Designing a nanobody against the archaeal regulator TrmB

This site on TrmB, a sugar-specific transcriptional regulator from Archaea, poses a problem of mixed chemistry. A helical stretch presents arginines alongside aspartates and a tyrosine, while nearby strands add lysines and a leucine. A binder has to cover the nonpolar surfaces and also compensate charged groups of both signs for the water it displaces.

Target sequence: MGEDRERNEGGRFEPEHTDEDVLNAVRGHEPAGTKEVADELGIARQSADYRLRRLLDEGRVSKKKVGNSLVWSTEED

Starting nanobody: QVQLQESGGGLVQAGGSLRLSCAVSGIIFSSSYFYWYRQAPGKQRELVAIISDDGGTFYADSAKGRFTISRDNTKNTVYLQMDNLKPEDTAVYYCNALTGIEEYWGQGTQVTVSS

Every structure and binding effect described here is computed, and none has been measured. Residues are numbered sequentially along each chain, without an antibody numbering scheme. Each variant is made from and compared with the baseline, the best design so far, which is initially the starting nanobody.

1. What does N96Y do in the binder's CDR3 loop? Prediction: The variant binds more weakly, so the baseline stays. Binder Asn96 hydrogen-bonds to target Arg53, and tyrosine keeps that bond while adding packing against the arginine. Elsewhere, however, binder Tyr33 loses its hydrogen bond to target Arg45, which suggests that making room for the ring has a cost.

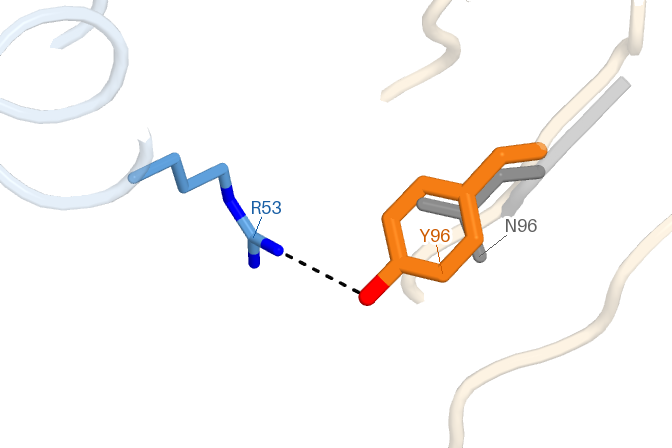
N96Y beside target Arg53, with the old side chain in gray, the new one in orange and the target residue in blue. In every panel, a dashed line is a polar contact in that particular model; a bond that most other predictions lack is treated as absent in the text.

2. How does E102D, also in CDR3, affect binding? Prediction: Binding is about unchanged, and the edit is not adopted. Either acid forms a salt bridge with target Lys65, so this contact seems to tolerate a side chain one carbon shorter.

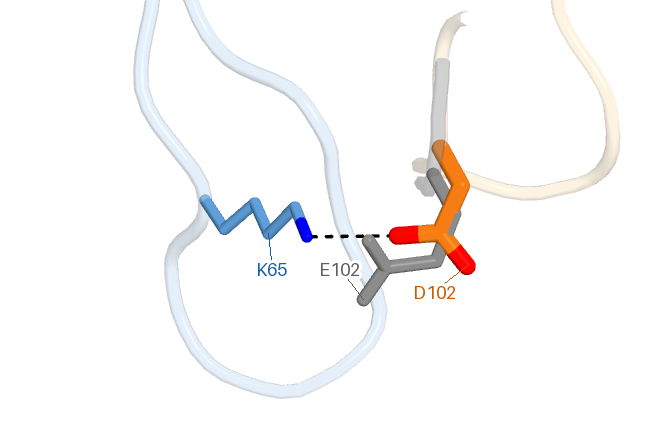
E102D with target Lys65.

3. What follows from Y35Q/N96D, in CDR1 and CDR3? Prediction: The pair gives a large predicted loss and is dropped. In the baseline, binder Tyr35 lies against target Asp49 and Arg53 and hydrogen-bonds to both, while binder Asn96 also bonds to that arginine. The variant cannot be placed reliably on the target, so its contacts are unknown, and this comparison does not separate the two edits.

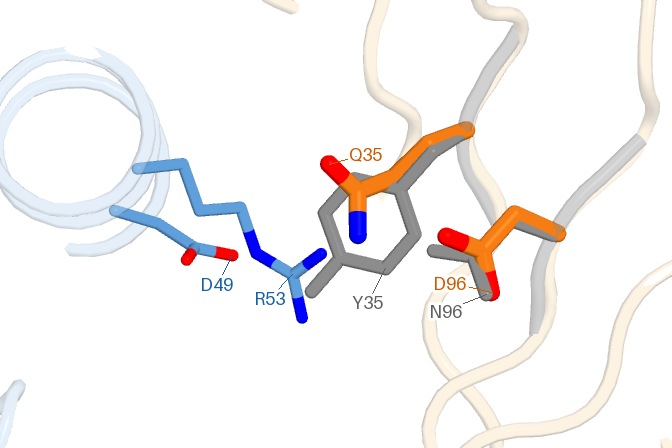
Y35Q/N96D laid onto the baseline pose, with target Asp49 and Arg53.

4. How does I50S/G56K/I101V, spanning CDR2 and CDR3, compare? Prediction: It binds more weakly, leaving the baseline in place. Binder Ile50 rests against target Asp49 and Tyr50, whereas serine only grazes Tyr50. Binder Lys56 packs against target Gln46, which glycine hardly reached, and Val101 retains the isoleucine's contacts with target Lys65, Asn68, Ser69 and Leu70. Other contacts are both gained and lost, with binder Leu47 leaving target Arg53 and binder Ala60 leaving target Tyr50. Poorer coverage of the helix may be responsible, though no edit is isolated.

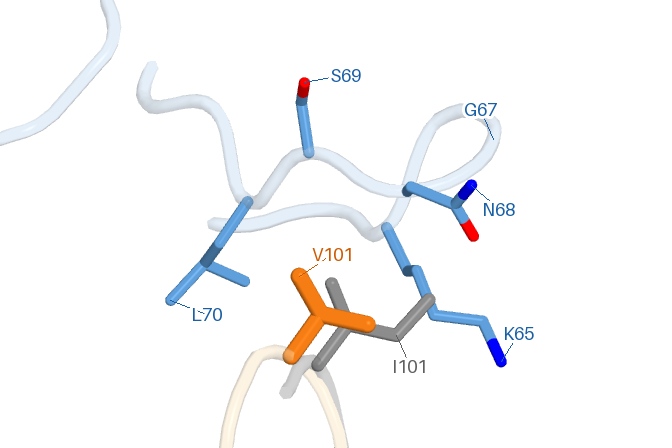
I101V among target Lys65, Gly67, Asn68, Ser69 and Leu70.

5. What happens with Y35E/E103D? Prediction: Binding is far weaker, and neither edit is kept. The edits replace the binder ring that engages target Asp49 and Arg53 and shorten the CDR3 acid that pairs with target Arg53 and Lys63. No dependable bound structure emerges. An acid at binder position 35 might be repelled by target Asp49, but losing the ring could be enough.

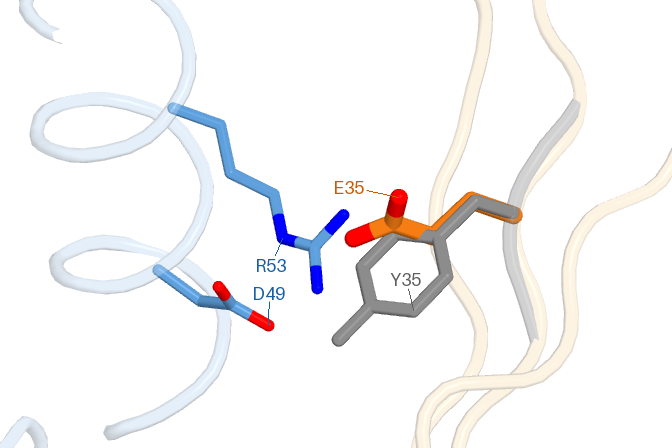
Y35E superimposed on the baseline pose, near target Asp49 and Arg53.

6. What does Y35G do on its own? Prediction: It causes a large loss, so the tyrosine stays. Glycine has no side chain to pack against or bond with target Asp49 and Arg53, and the variant has no trustworthy binding pose. This single edit points to binder Tyr35 as an anchor, probably because it offers a broad ring and a hydroxyl together.

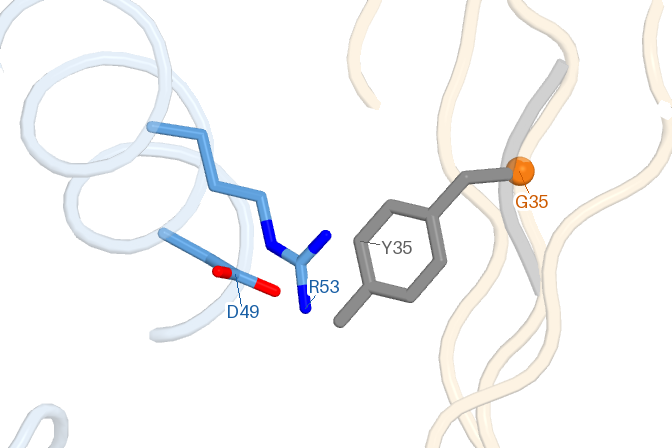
Y35G overlaid on the baseline pose, with target Asp49 and Arg53.

7. What is the effect of Y33D in CDR1? Prediction: The variant binds more tightly and becomes the baseline. Binder Tyr33 meets target Arg45 through packing and a hydrogen bond, which aspartate exchanges for a salt bridge. Binder Asp53 in CDR2 gains a salt bridge to the same arginine. The two charge pairs appear to outweigh any repulsion between binder Asp33 and nearby target Asp49.

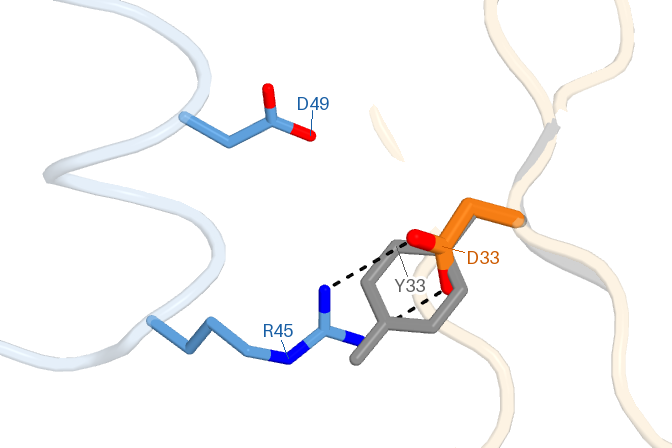
Y33D with target Arg45 and Asp49.

8. How does G100N in CDR3 fare? Prediction: It binds much more weakly and is set aside. Binder Gly100 brushes target Leu70, while asparagine makes only glancing contact with target Asn68 and Ser69. Binder Ile101 also comes away from target Ser69 and Leu70, and binder Asn96 loses its bond to target Arg53. In this baseline, the loop may rely on glycine's flexibility to seat those residues.

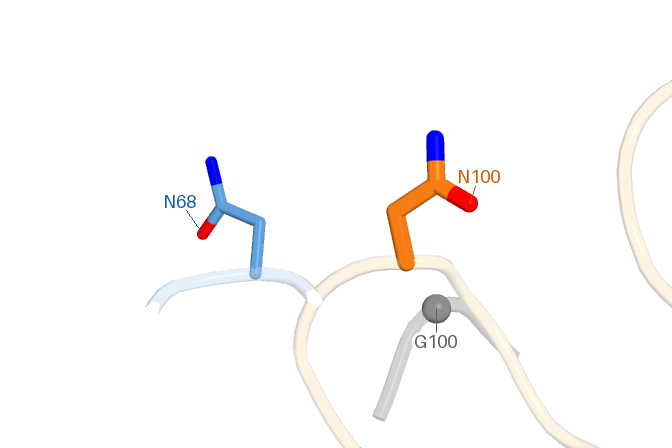
G100N next to target Asn68.

9. What comes of T57S/E103D? Prediction: The result is a loss, and the baseline holds. The backbone of binder Thr57 in CDR2 hydrogen-bonds to target Gln46, but serine scarcely meets that residue. Binder Asp103 preserves the glutamate's salt bridges to target Arg53 and Lys63. The missing hydrogen bond is a plausible cause, although the shorter acid could also contribute.

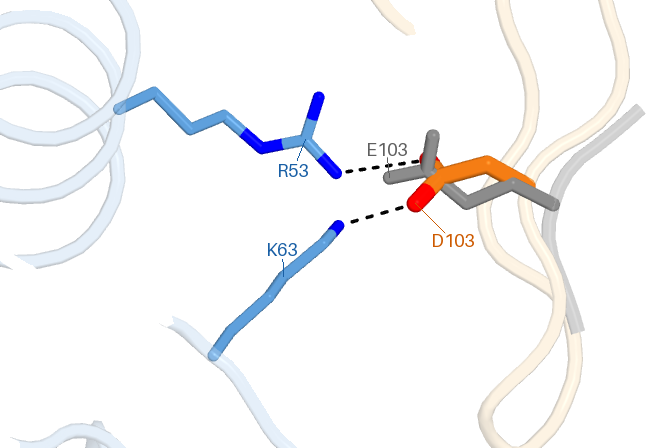
E103D with target Arg53 and Lys63.

10. How does binding respond to I50L/F58A/L98E? Prediction: It weakens, and the set is not carried forward. Binder Leu50 adds target Gln46 to the isoleucine's contacts. Binder Ala58 still touches target Gln46 and Tyr50 but lacks the phenylalanine's contact with Ser47. In CDR3, Glu98 trades packing against target Leu70 for salt bridges to target Arg53 and Lys65. The nanobody shifts, binder Tyr37 and Asn96 lose their bonds to target Arg53, and binder Ile101 leaves target Lys65. Removing the aromatic ring may unsettle the fit, but the three effects cannot be separated.

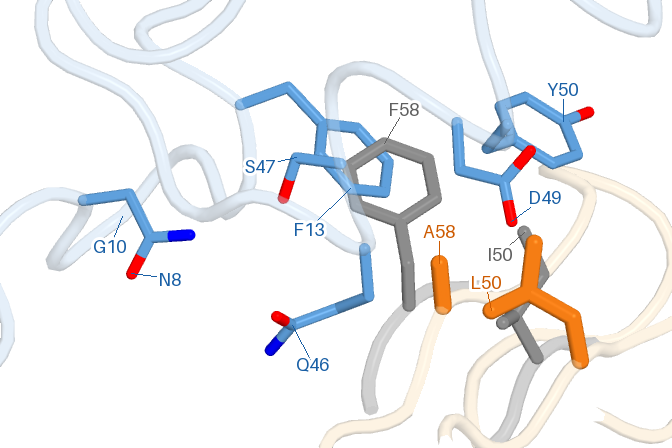
F58A and I50L with target residues including Gln46, Ser47, Asp49 and Tyr50.

11. What does Y35Q/L98F bring? Prediction: A large loss follows, and both edits are discarded. They alter the binder residues that meet target Asp49 and Arg53 on the helix and Leu70 on a strand. The modelled placement is too uncertain to show new contacts. Given variant 6, removing binder Tyr35 could suffice, so little can be learned about Phe98.

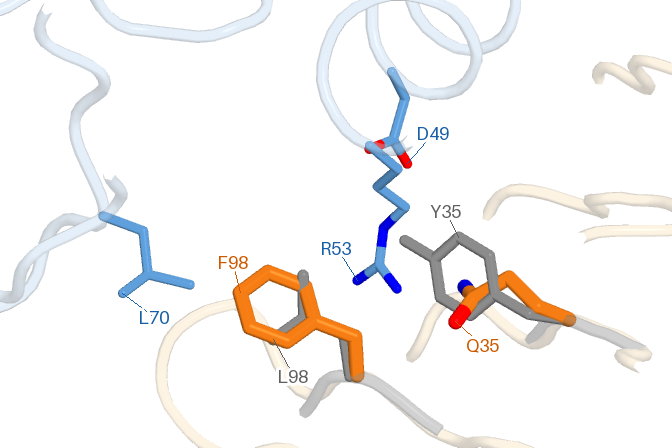
Y35Q/L98F laid onto the baseline pose, with target Asp49, Arg53 and Leu70.

12. What happens when D33E lengthens the CDR1 acid? Prediction: The variant binds more weakly, so aspartate remains. Binder Glu33 still pairs with target Arg45 and still sits near target Asp49, but the salt bridge from binder Asp53 to that arginine disappears. The shorter side chain may make it easier for two acids to share one partner.

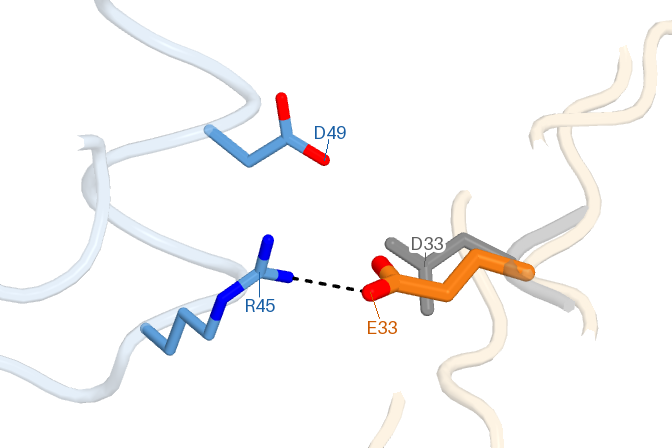
D33E beside target Arg45 and Asp49.

13. How does L98E/G100N behave in CDR3? Prediction: The pair yields a gain and forms the new baseline. Binder Glu98 keeps the leucine's packing against target Leu70 and adds salt bridges to target Arg53, Lys63 and Lys65. Binder Asn100 settles against target Asn68, and the backbone of binder Thr99 bonds to target Lys65. These contacts seem to outweigh the lost bonds from binder Tyr37 and Asn96 to target Arg53, and the lost packing of binder Ile101 against target Lys65. Only L98E separates this design from variant 8, so glutamate makes the difference when Asn100 is present. Its place in the weaker variant 10 shows that the accompanying edits matter too.

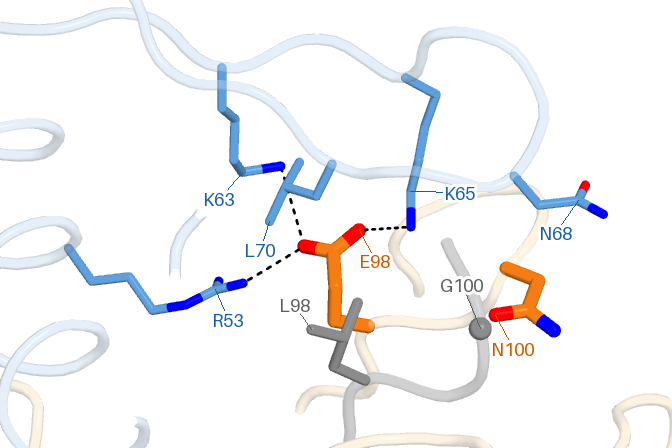
L98E/G100N among target Arg53, Lys63, Lys65, Asn68 and Leu70.

14. What results from I50V/S52H/D53N in CDR2? Prediction: Binding is tighter, and all three edits enter the baseline. Where binder Ser52 hardly reaches target Arg45, histidine hydrogen-bonds to target Arg45 and Asp49 and packs against both, as well as Gln46. Binder Val50 holds on to target Tyr50 but gives up Asp49, and binder Asn53 forfeits the salt bridge to target Arg45. Histidine can both donate and accept hydrogen bonds, which may suit this oppositely charged pair, but the predicted gain belongs to the edits as a group.

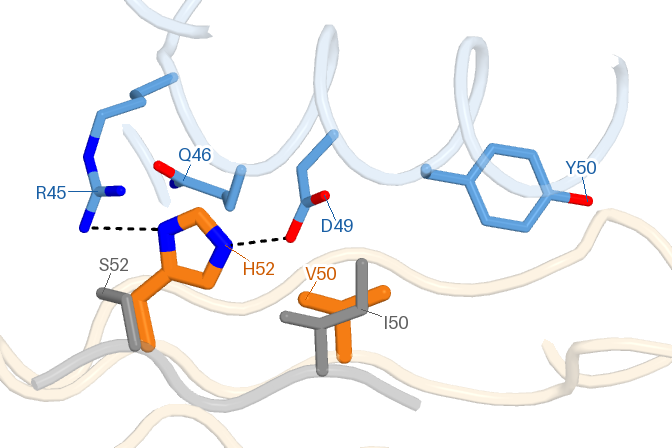
S52H and I50V with target Arg45, Gln46, Asp49 and Tyr50.

15. What does Y35N do in this setting? Prediction: The variant binds far more weakly and is not retained. No reliable complex is obtained. Asparagine can form hydrogen bonds, but it probably lacks the reach and flat surface with which binder Tyr35 engages target Asp49 and Arg53.

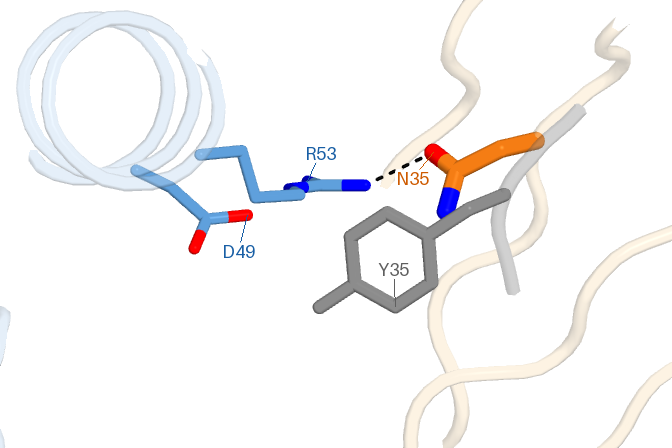
Y35N placed on the baseline pose, beside target Asp49 and Arg53.

16. How does E98Y change binding? Prediction: It brings a large loss, and glutamate stays. Binder Tyr98 still lies against target Leu70, but the salt bridges to target Arg53, Lys63 and Lys65 are gone. With that packing preserved, negative charge appears to be this position's main contribution in the baseline.

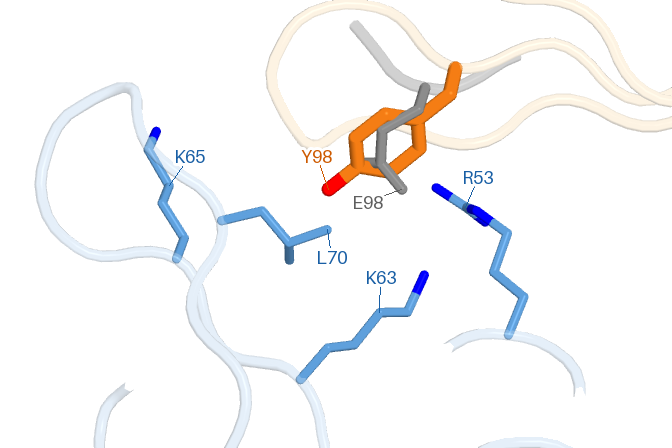
E98Y with target Arg53, Lys63, Lys65 and Leu70.

The best design overall is variant 14, which carries Y33D/I50V/S52H/D53N/L98E/G100N. It is predicted to bind far more tightly than the starting nanobody, and its interface is modelled with confidence.

Final sequence: QVQLQESGGGLVQAGGSLRLSCAVSGIIFSSSDFYWYRQAPGKQRELVAVIHNDGGTFYADSAKGRFTISRDNTKNTVYLQMDNLKPEDTAVYYCNAETNIEEYWGQGTQVTVSS

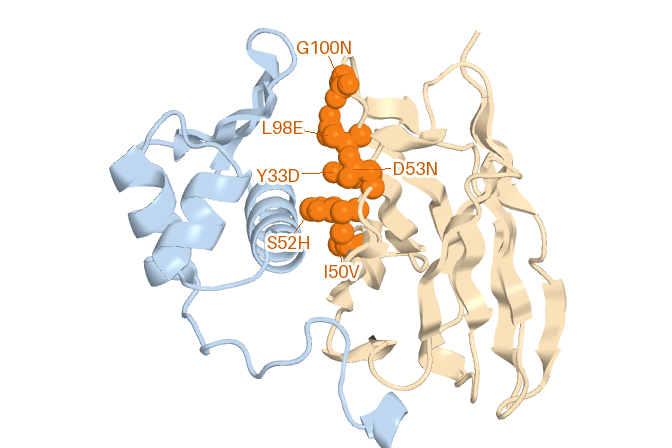
The whole final complex, with the target in pale blue, the binder in pale orange and the side chains that differ from the start as orange spheres.

So what does this target want from a binder? Along the helix, the predictions favor rings that can both pack and hydrogen-bond: binder Tyr35 against target Asp49 and Arg53 and, on evidence from a combined variant only, binder His52 against target Arg45 and Asp49. They also favor a short acid at binder position 33, facing target Arg45. Nonpolar binder residues Leu47, Val50, Phe58 and Ala60 cover target Tyr50, and the binder's own framework Arg45 pairs with target Asp57.

Toward the strands, the predictions favor negative charge in CDR3. Binder Glu98 reaches target Arg53, Lys63 and Lys65, while binder Glu103 pairs with the first two. Binder Thr99 and Asn100 add contacts to target Lys65 and Asn68, respectively.

The predictions argue most consistently against replacing binder Tyr35, since every variant lacking it suffers a large computed loss. They also disfavor lengthening binder Asp33, putting tyrosine at position 96, exchanging Glu98 for an uncharged ring, and introducing Asn100 without Glu98. A new contact is best weighed against whatever it displaces elsewhere in the interface.